A small alanine near the end of a helix lay among the residues this nanobody covered on HmoA, a heme-degrading monooxygenase from Cellvibrionaceae. All structures here were predicted, and the effect of each edit was inferred from the modelled interface, with nothing measured in the lab.

Target sequence: MIHVLIERHIGTDLESTYEAMARSTLQGAYQAAGFINGETFYDMNNHRHHYVLSKWRTLSDWQRWFHSDQRREMIGQLSAVLDGPEKITLLEN

Starting nanobody: QLQLVESGGGLVQAGGSMRLSCAASRNEVNYVVGWHRQAPGKQRELVAKIFPESPYYADSVKGRFTISRDNTKNTVYLQMNSLKVEDTAVYYCAAFLSETNKWYWGQGTQVTVSS

Co-folded model of the target and the binder:
């Protein structure tokens, strides 16, 4: 079982657009094999600094989703409203 | 369908300046518009974007390039100053429309910076 922490920096004035796209993105992850759950957070001092913490059954399940054409397309769309690339940290306990 | 037409590319000496233009076929939509570039053998990268009047710049061009938007002409400009050989690339105008969740791309314009 692993956790995946994703950090995103949202572009100025793009928070509402991001939230709509992020909802759609989360729906896609919910359909992926091995996805258990996910939760979103905001930096209290910077509302444009977002976190997604998700739990996956195995590293292989995450890697299959991460390299999927579906995720690649969704992240390509999401990148329009981000300032720079997302940062991904893989965590295990 | 949003159409984007680039102009202004060409050959320029290092240290020189160049202005790219991108004319859009539609007025006033909620869209992010900007410039990406692709150098030979490299992946396409964001250079600058603007929404609605707030710019964002890649670190490699910050302080040298300026993006601006003229809503009366549906045109976005990229002013490129202090050009370097490493700025040589095909420059693409791109827009993302949230209503369609799609990117729309121009055909690209070559910028070549000679030493």
């Amino acid at each position: 079982m692993i956790h995946v922490l994703i950090e995103r920096h949202i572009g100025t004035d793009l928070e509402s657009t991001y939230e709509a796209m992020a909802r759609s993105t989360l729906q896609g992850a919910y359909q992926a094999a091995g996805f258990i759950n996910g939760e979103t957070f905001y930096d209290m001092n910077n509302h444009r600094h977002h976190y997604v913490l998700s739990k996956w059954r195995t590293l292989s399940d995450w890697q299959r989703w991460f390299h999927s054409d579906q995720r690649r397309e969704m992240i390509g769309q999401l990148s329009a409203v981000l300032d720079g690339p997302e940062k991904i940290t893989l965590l295990e306990n | 369908q949003l159409q984007l037409v680039e102009s202004g590319g060409g050959l320029v000496q290092a240290g020189g300046s160049m202005r790219l233009s991108c004319a859009a076929s539609r007025n006033e939509v909620n869209y992010v518009v900007g410039w990406h570039r692709q150098a030979p053998g490299k992946q396409r990268e964001l250079v600058a974007k603007i929404f609605p009047e707030s710019p964002y710049y890649a670190d490699s061009v910050k302080g040298r390039f300026t993006i601006s938007r003229d809503n009366t002409k549906n045109t976005v400009y990229l002013q490129m100053n202090s050009l370097k050989v490493e700025d040589t690339a095909v420059y693409y105008c791109a827009a993302f429309l949230s209503e369609t969740n799609k990117w729309y791309w121009g055909q690209g314009t070559q910028v070549t910076v000679s030493s």

Numbering runs sequentially along each chain and follows no antibody scheme. That alanine was target A80, and the binder's F96 and W103, both in CDR3, rested against it. The binder's CDR2 reached the target loops at T12 to L14 and L82 to G84, while its CDR1 residue V32 met target L14. Each mutant was made from, and compared with, the best design so far, which I call the template.

The first mutant was Y56->I/W103->Q. In CDR2, Y56 had leaned on target D83, while W103 had covered target A80 and hydrogen-bonded to the backbone of G76. The modelled interface deteriorated sharply, and the nanobody could no longer be placed with confidence. Lost aromatic surface was a plausible cause, though neither edit could be singled out.

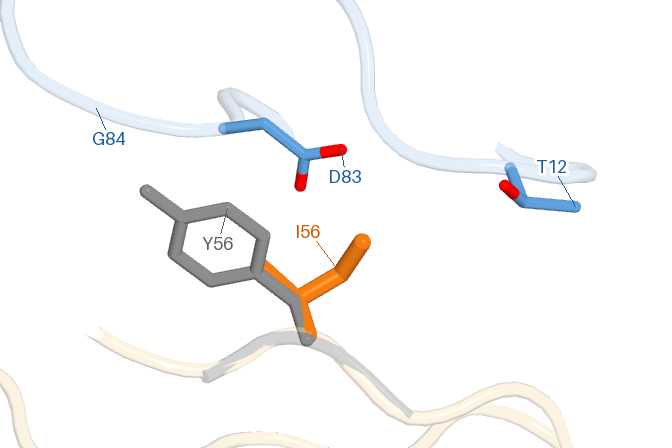
Y56->I overlaid on the earlier pose near target T12, D83 and G84, with the old side chain gray, the new one orange and target residues blue. The close-ups each come from a single predicted structure, whose polar contacts are dashed; only those that persist from model to model count as bonds in the text.

F96->L/W103->Y changed the same tryptophan along with F96, which lay against target M21, Q77 and A80. This pair was predicted to be very harmful. No reliable pose emerged, perhaps because two smaller side chains could not cover the helical surface around target A80.

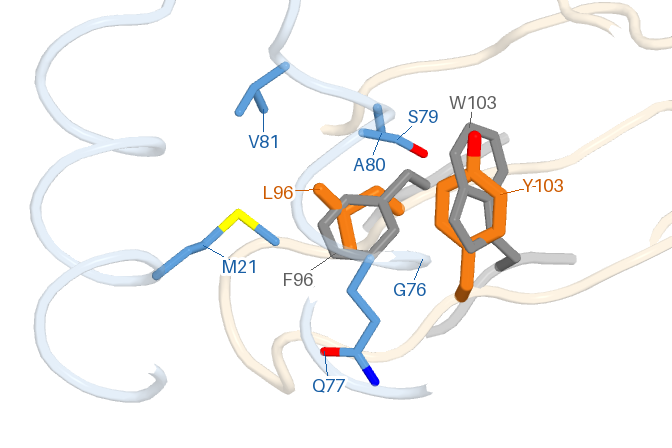
F96->L/W103->Y beside target M21, G76, Q77 and A80.

E28->T/P52->R altered a CDR1 glutamate with no consistent target contact and a CDR2 proline that grazed target D13. The modelled interface improved, and this mutant became the template. T28 still had no steady partner, and R52 only brushed target D13. Elsewhere, binder S98 settled against target T17, and W103 lost its hydrogen bond to target G76. These contacts did not clearly explain the gain.

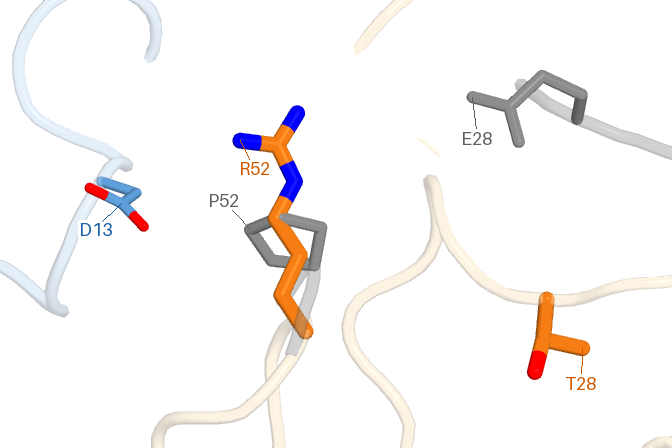
E28->T/P52->R, shown with target D13.

S54->Q lengthened a CDR2 serine that sat against target T12. The predicted harm was large, leaving no dependable pose. There may have been too little room for glutamine beside that loop.

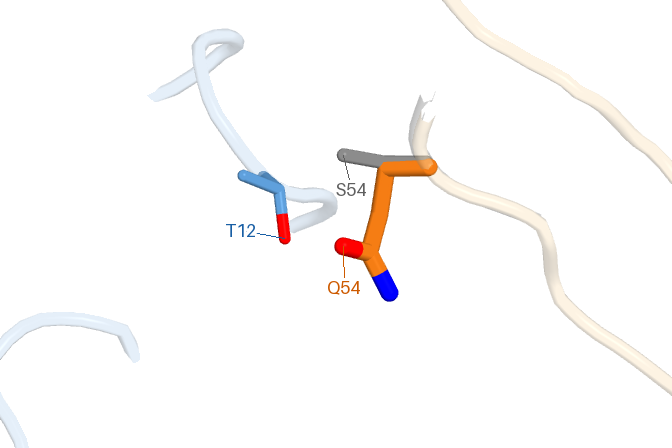
S54->Q overlaid on the earlier pose beside target T12.

W103->F changed only the ring lying on target A80. Here the modelled interface deteriorated badly, and the binder's placement became uncertain. Being aromatic was apparently insufficient. The position may have needed the breadth of the indole or its NH, although this template lacked the hydrogen bond to target G76.

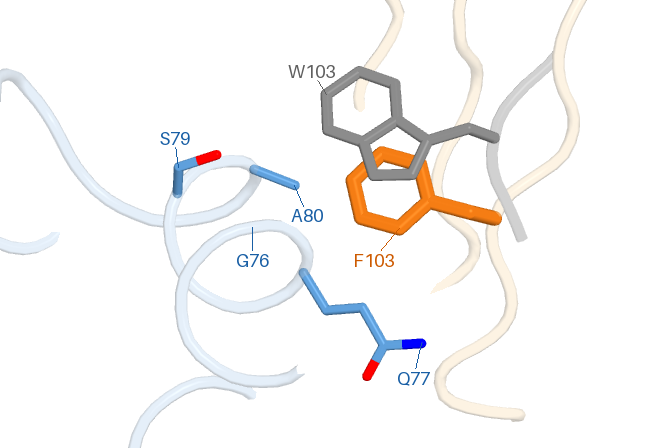
W103->F next to target G76, Q77, S79 and A80.

K49->Y/F96->L replaced the CDR2 lysine that hydrogen-bonded to the backbone of target S79, A80 and L82, plus the phenylalanine then touching target Q77 and A80. Together they were predicted to be severely harmful, with no convincing pose. Lysine's ammonium group suits the free carbonyls at the end of a helix, and tyrosine probably could not imitate it, but F96->L may have shared the blame.

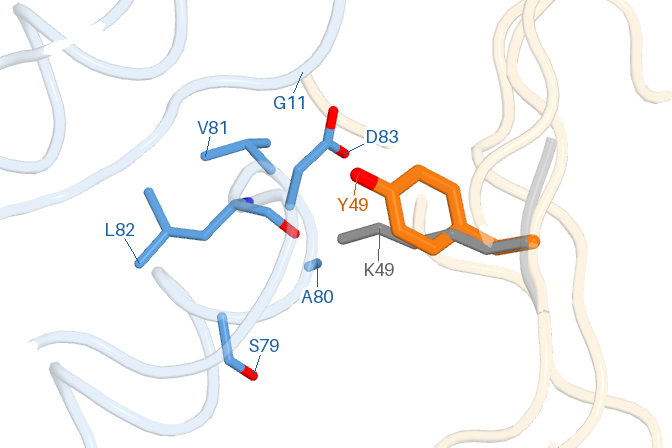
K49->Y overlaid on the earlier pose near target S79, A80, L82 and D83.

N101->Y edited a CDR3 residue whose backbone hydrogen-bonded to target Q77. It was predicted to be helpful and was carried forward. Y101 kept that bond and added packing against target M21, while binder S98 lost its contact with target T17. The ring likely helped by covering a hydrophobic methionine that asparagine had not engaged.

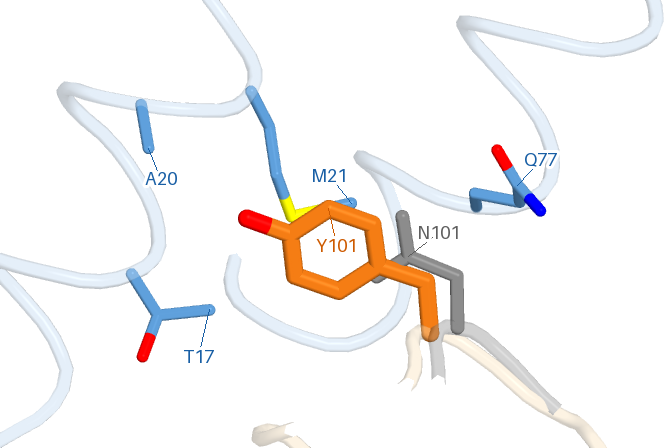
N101->Y among target T17, A20, M21 and Q77.

Y56->N replaced a tyrosine that now lay along target D83 and G84 and hydrogen-bonded to the latter's backbone. A steep deterioration of the modelled interface followed. N56 touched only target D83, suggesting that the short amide could not span the loop as the ring had.

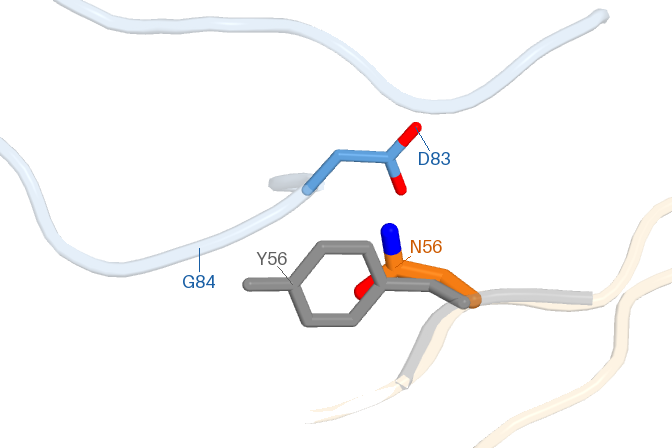
Y56->N beside target D83 and G84.

S98->L changed a CDR3 serine that by then only skimmed target T17. With it the modelled interface improved, so L98 joined the template. The leucine reached target L14, and binder Y101 gained packing against target Q77. Leucine probably extended the hydrophobic cluster that binder V32 and F51 formed around target L14.

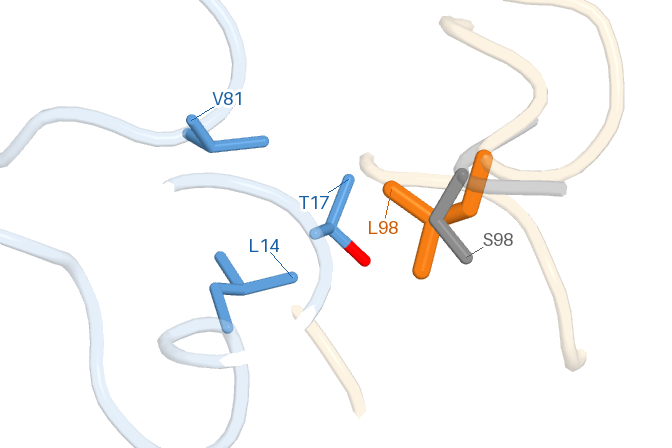
S98->L near target L14, T17 and V81.

Y56->F removed just the hydroxyl from the ring resting on target D83 and G84. The edit was predicted to be harmless but brought no clear gain, so the template kept tyrosine. F56 made the same contacts, which implied that the ring mattered more than the hydroxyl.

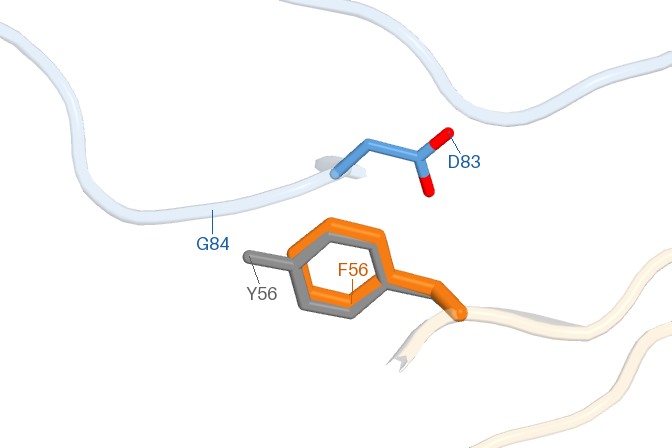
Y56->F beside target D83 and G84.

Y56->S put a short alcohol in place of that same ring over target D83 and G84. The modelled interface deteriorated. Serine formed a hydrogen bond to target D83 but gave up the packing. As with asparagine, a small polar group seemed a poor substitute for a flat aromatic face.

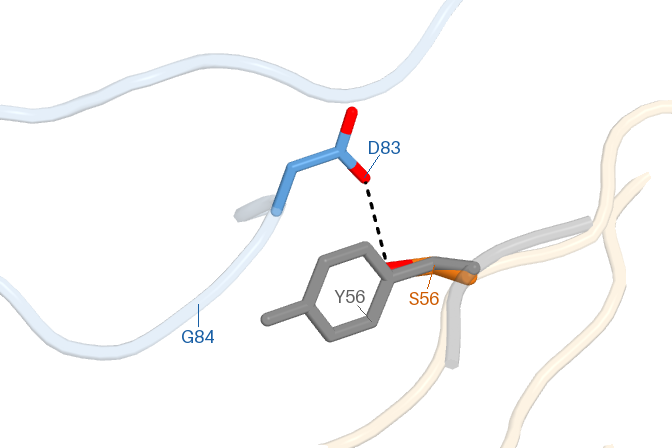
Y56->S beside target D83 and G84.

In F96->L/L98->I, the phenylalanine had contacted target M21, Q77 and A80, and the leucine target L14. The combination was predicted to be strongly harmful. L96 lost target Q77, and I98 traded target L14 for a backbone hydrogen bond to T17. Binder Y101 left target Q77 and touched T17, and a salt bridge that binder R52 had by now formed with target D13 disappeared. Binder K49 gained packing on target A80 and a salt bridge to D83, evidently without compensating. Since both edits stayed hydrophobic, shape probably mattered at one or both positions.

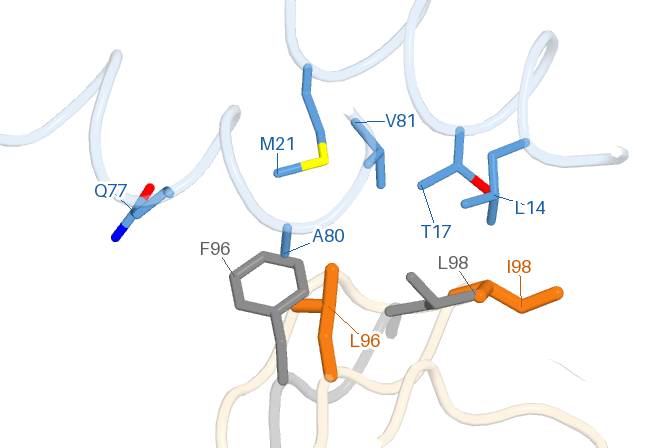
F96->L/L98->I among target L14, T17, M21, Q77 and A80.

L98->Q/Y101->T replaced the leucine on target L14 and the tyrosine on target M21 and Q77. The modelled interface deteriorated greatly. Q98 still touched target L14 and added packing and a hydrogen bond with T17, but T101 retained only its backbone bond to target Q77. Binder R52 lost its salt bridge, and W103 lost its bond to target G76, which had returned in the template. Reduced hydrophobic cover was a likely cause, though the edits' shares were unknown.

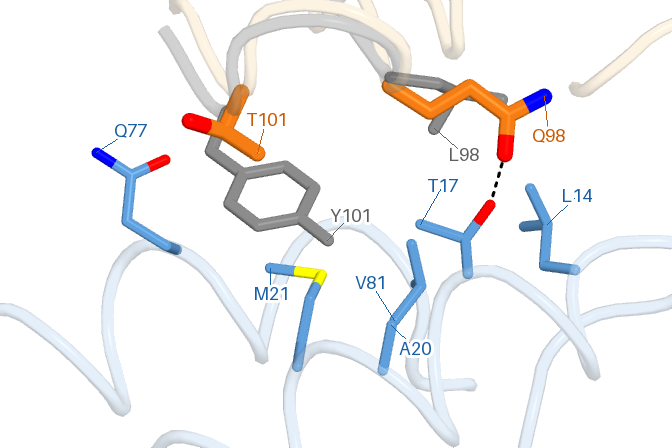
L98->Q/Y101->T among target L14, T17, M21 and Q77.

F51->D swapped out the CDR2 ring that lay across target D13 and L14. It was predicted to be very harmful, and no trustworthy pose remained. Aspartate presumably both uncovered target L14 and brought a negative charge up to the acidic D13.

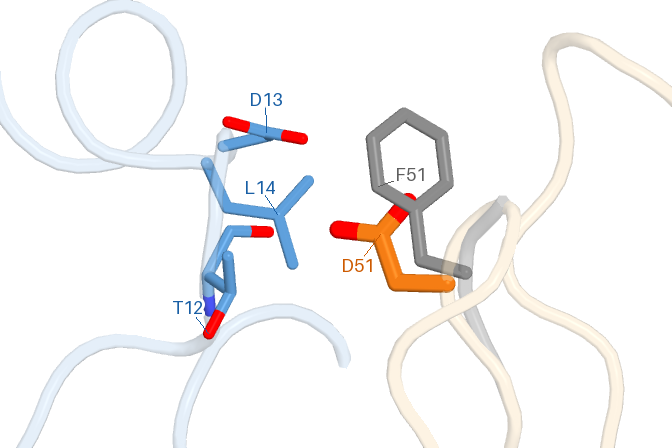
F51->D overlaid on the earlier pose near target T12, D13 and L14.

R52->G removed the arginine that rested on target D13 and formed a salt bridge with it. The modelled interface was essentially unchanged, and the template retained arginine. Glycine made no lasting contact, so the salt bridge appeared dispensable, as ion pairs on protein surfaces often are.

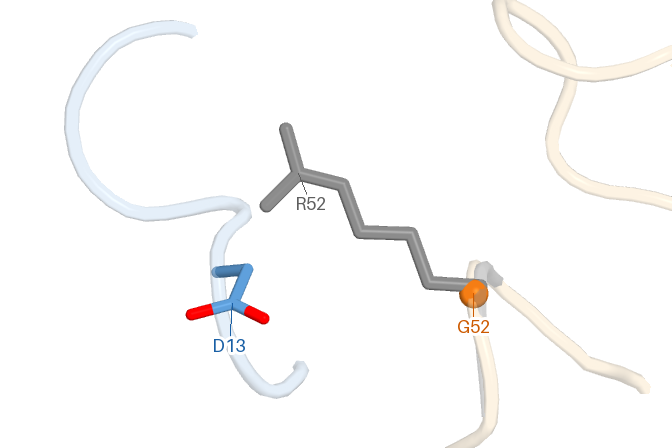
R52->G next to target D13.

K49->G removed the side chain bonded to the backbone of target S79, A80 and L82. This edit was predicted to be harmful. The nanobody adopted a different pose, with G49 scarcely reaching target A80, which suggested that the lysine had helped fix the binder's orientation.

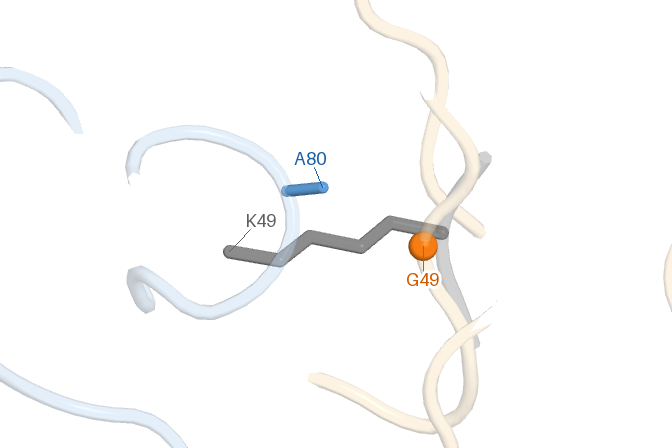
K49->G near target A80, with the old binder overlaid on the new pose.

The best design overall carried E28->T/P52->R/S98->L/N101->Y, and its modelled interface was confident and greatly improved over the start.

Final nanobody: QLQLVESGGGLVQAGGSMRLSCAASRNTVNYVVGWHRQAPGKQRELVAKIFRESPYYADSVKGRFTISRDNTKNTVYLQMNSLKVEDTAVYYCAAFLLETYKWYWGQGTQVTVSS

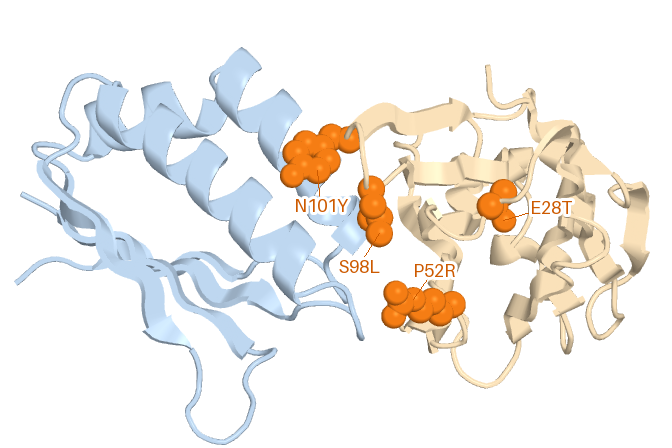
The whole final complex, with the target pale blue, the binder pale orange and side chains that differ from the start as orange spheres.

For this target, the predictions favored a binder that covered the helical surface with large rings: F96 and W103 around target A80, and Y101 over target M21 and Q77. They also favored hydrophobic F51 and L98 on target L14, lysine at binder 49 to meet the backbone at the helix end, and tyrosine or phenylalanine at binder 56 along target D83 and G84. Serine was preferred to glutamine at binder 54, whereas binder 52 accepted either arginine or glycine. The changes to avoid were shrinking W103, removing K49, placing an acid at binder 51 and putting small polar residues at binder 56. Leucine at binder 96 was suspect too, though it was only tried alongside other edits. Where a mutant gained a hydrogen bond but gave up aromatic packing, the predictions preferred the packing.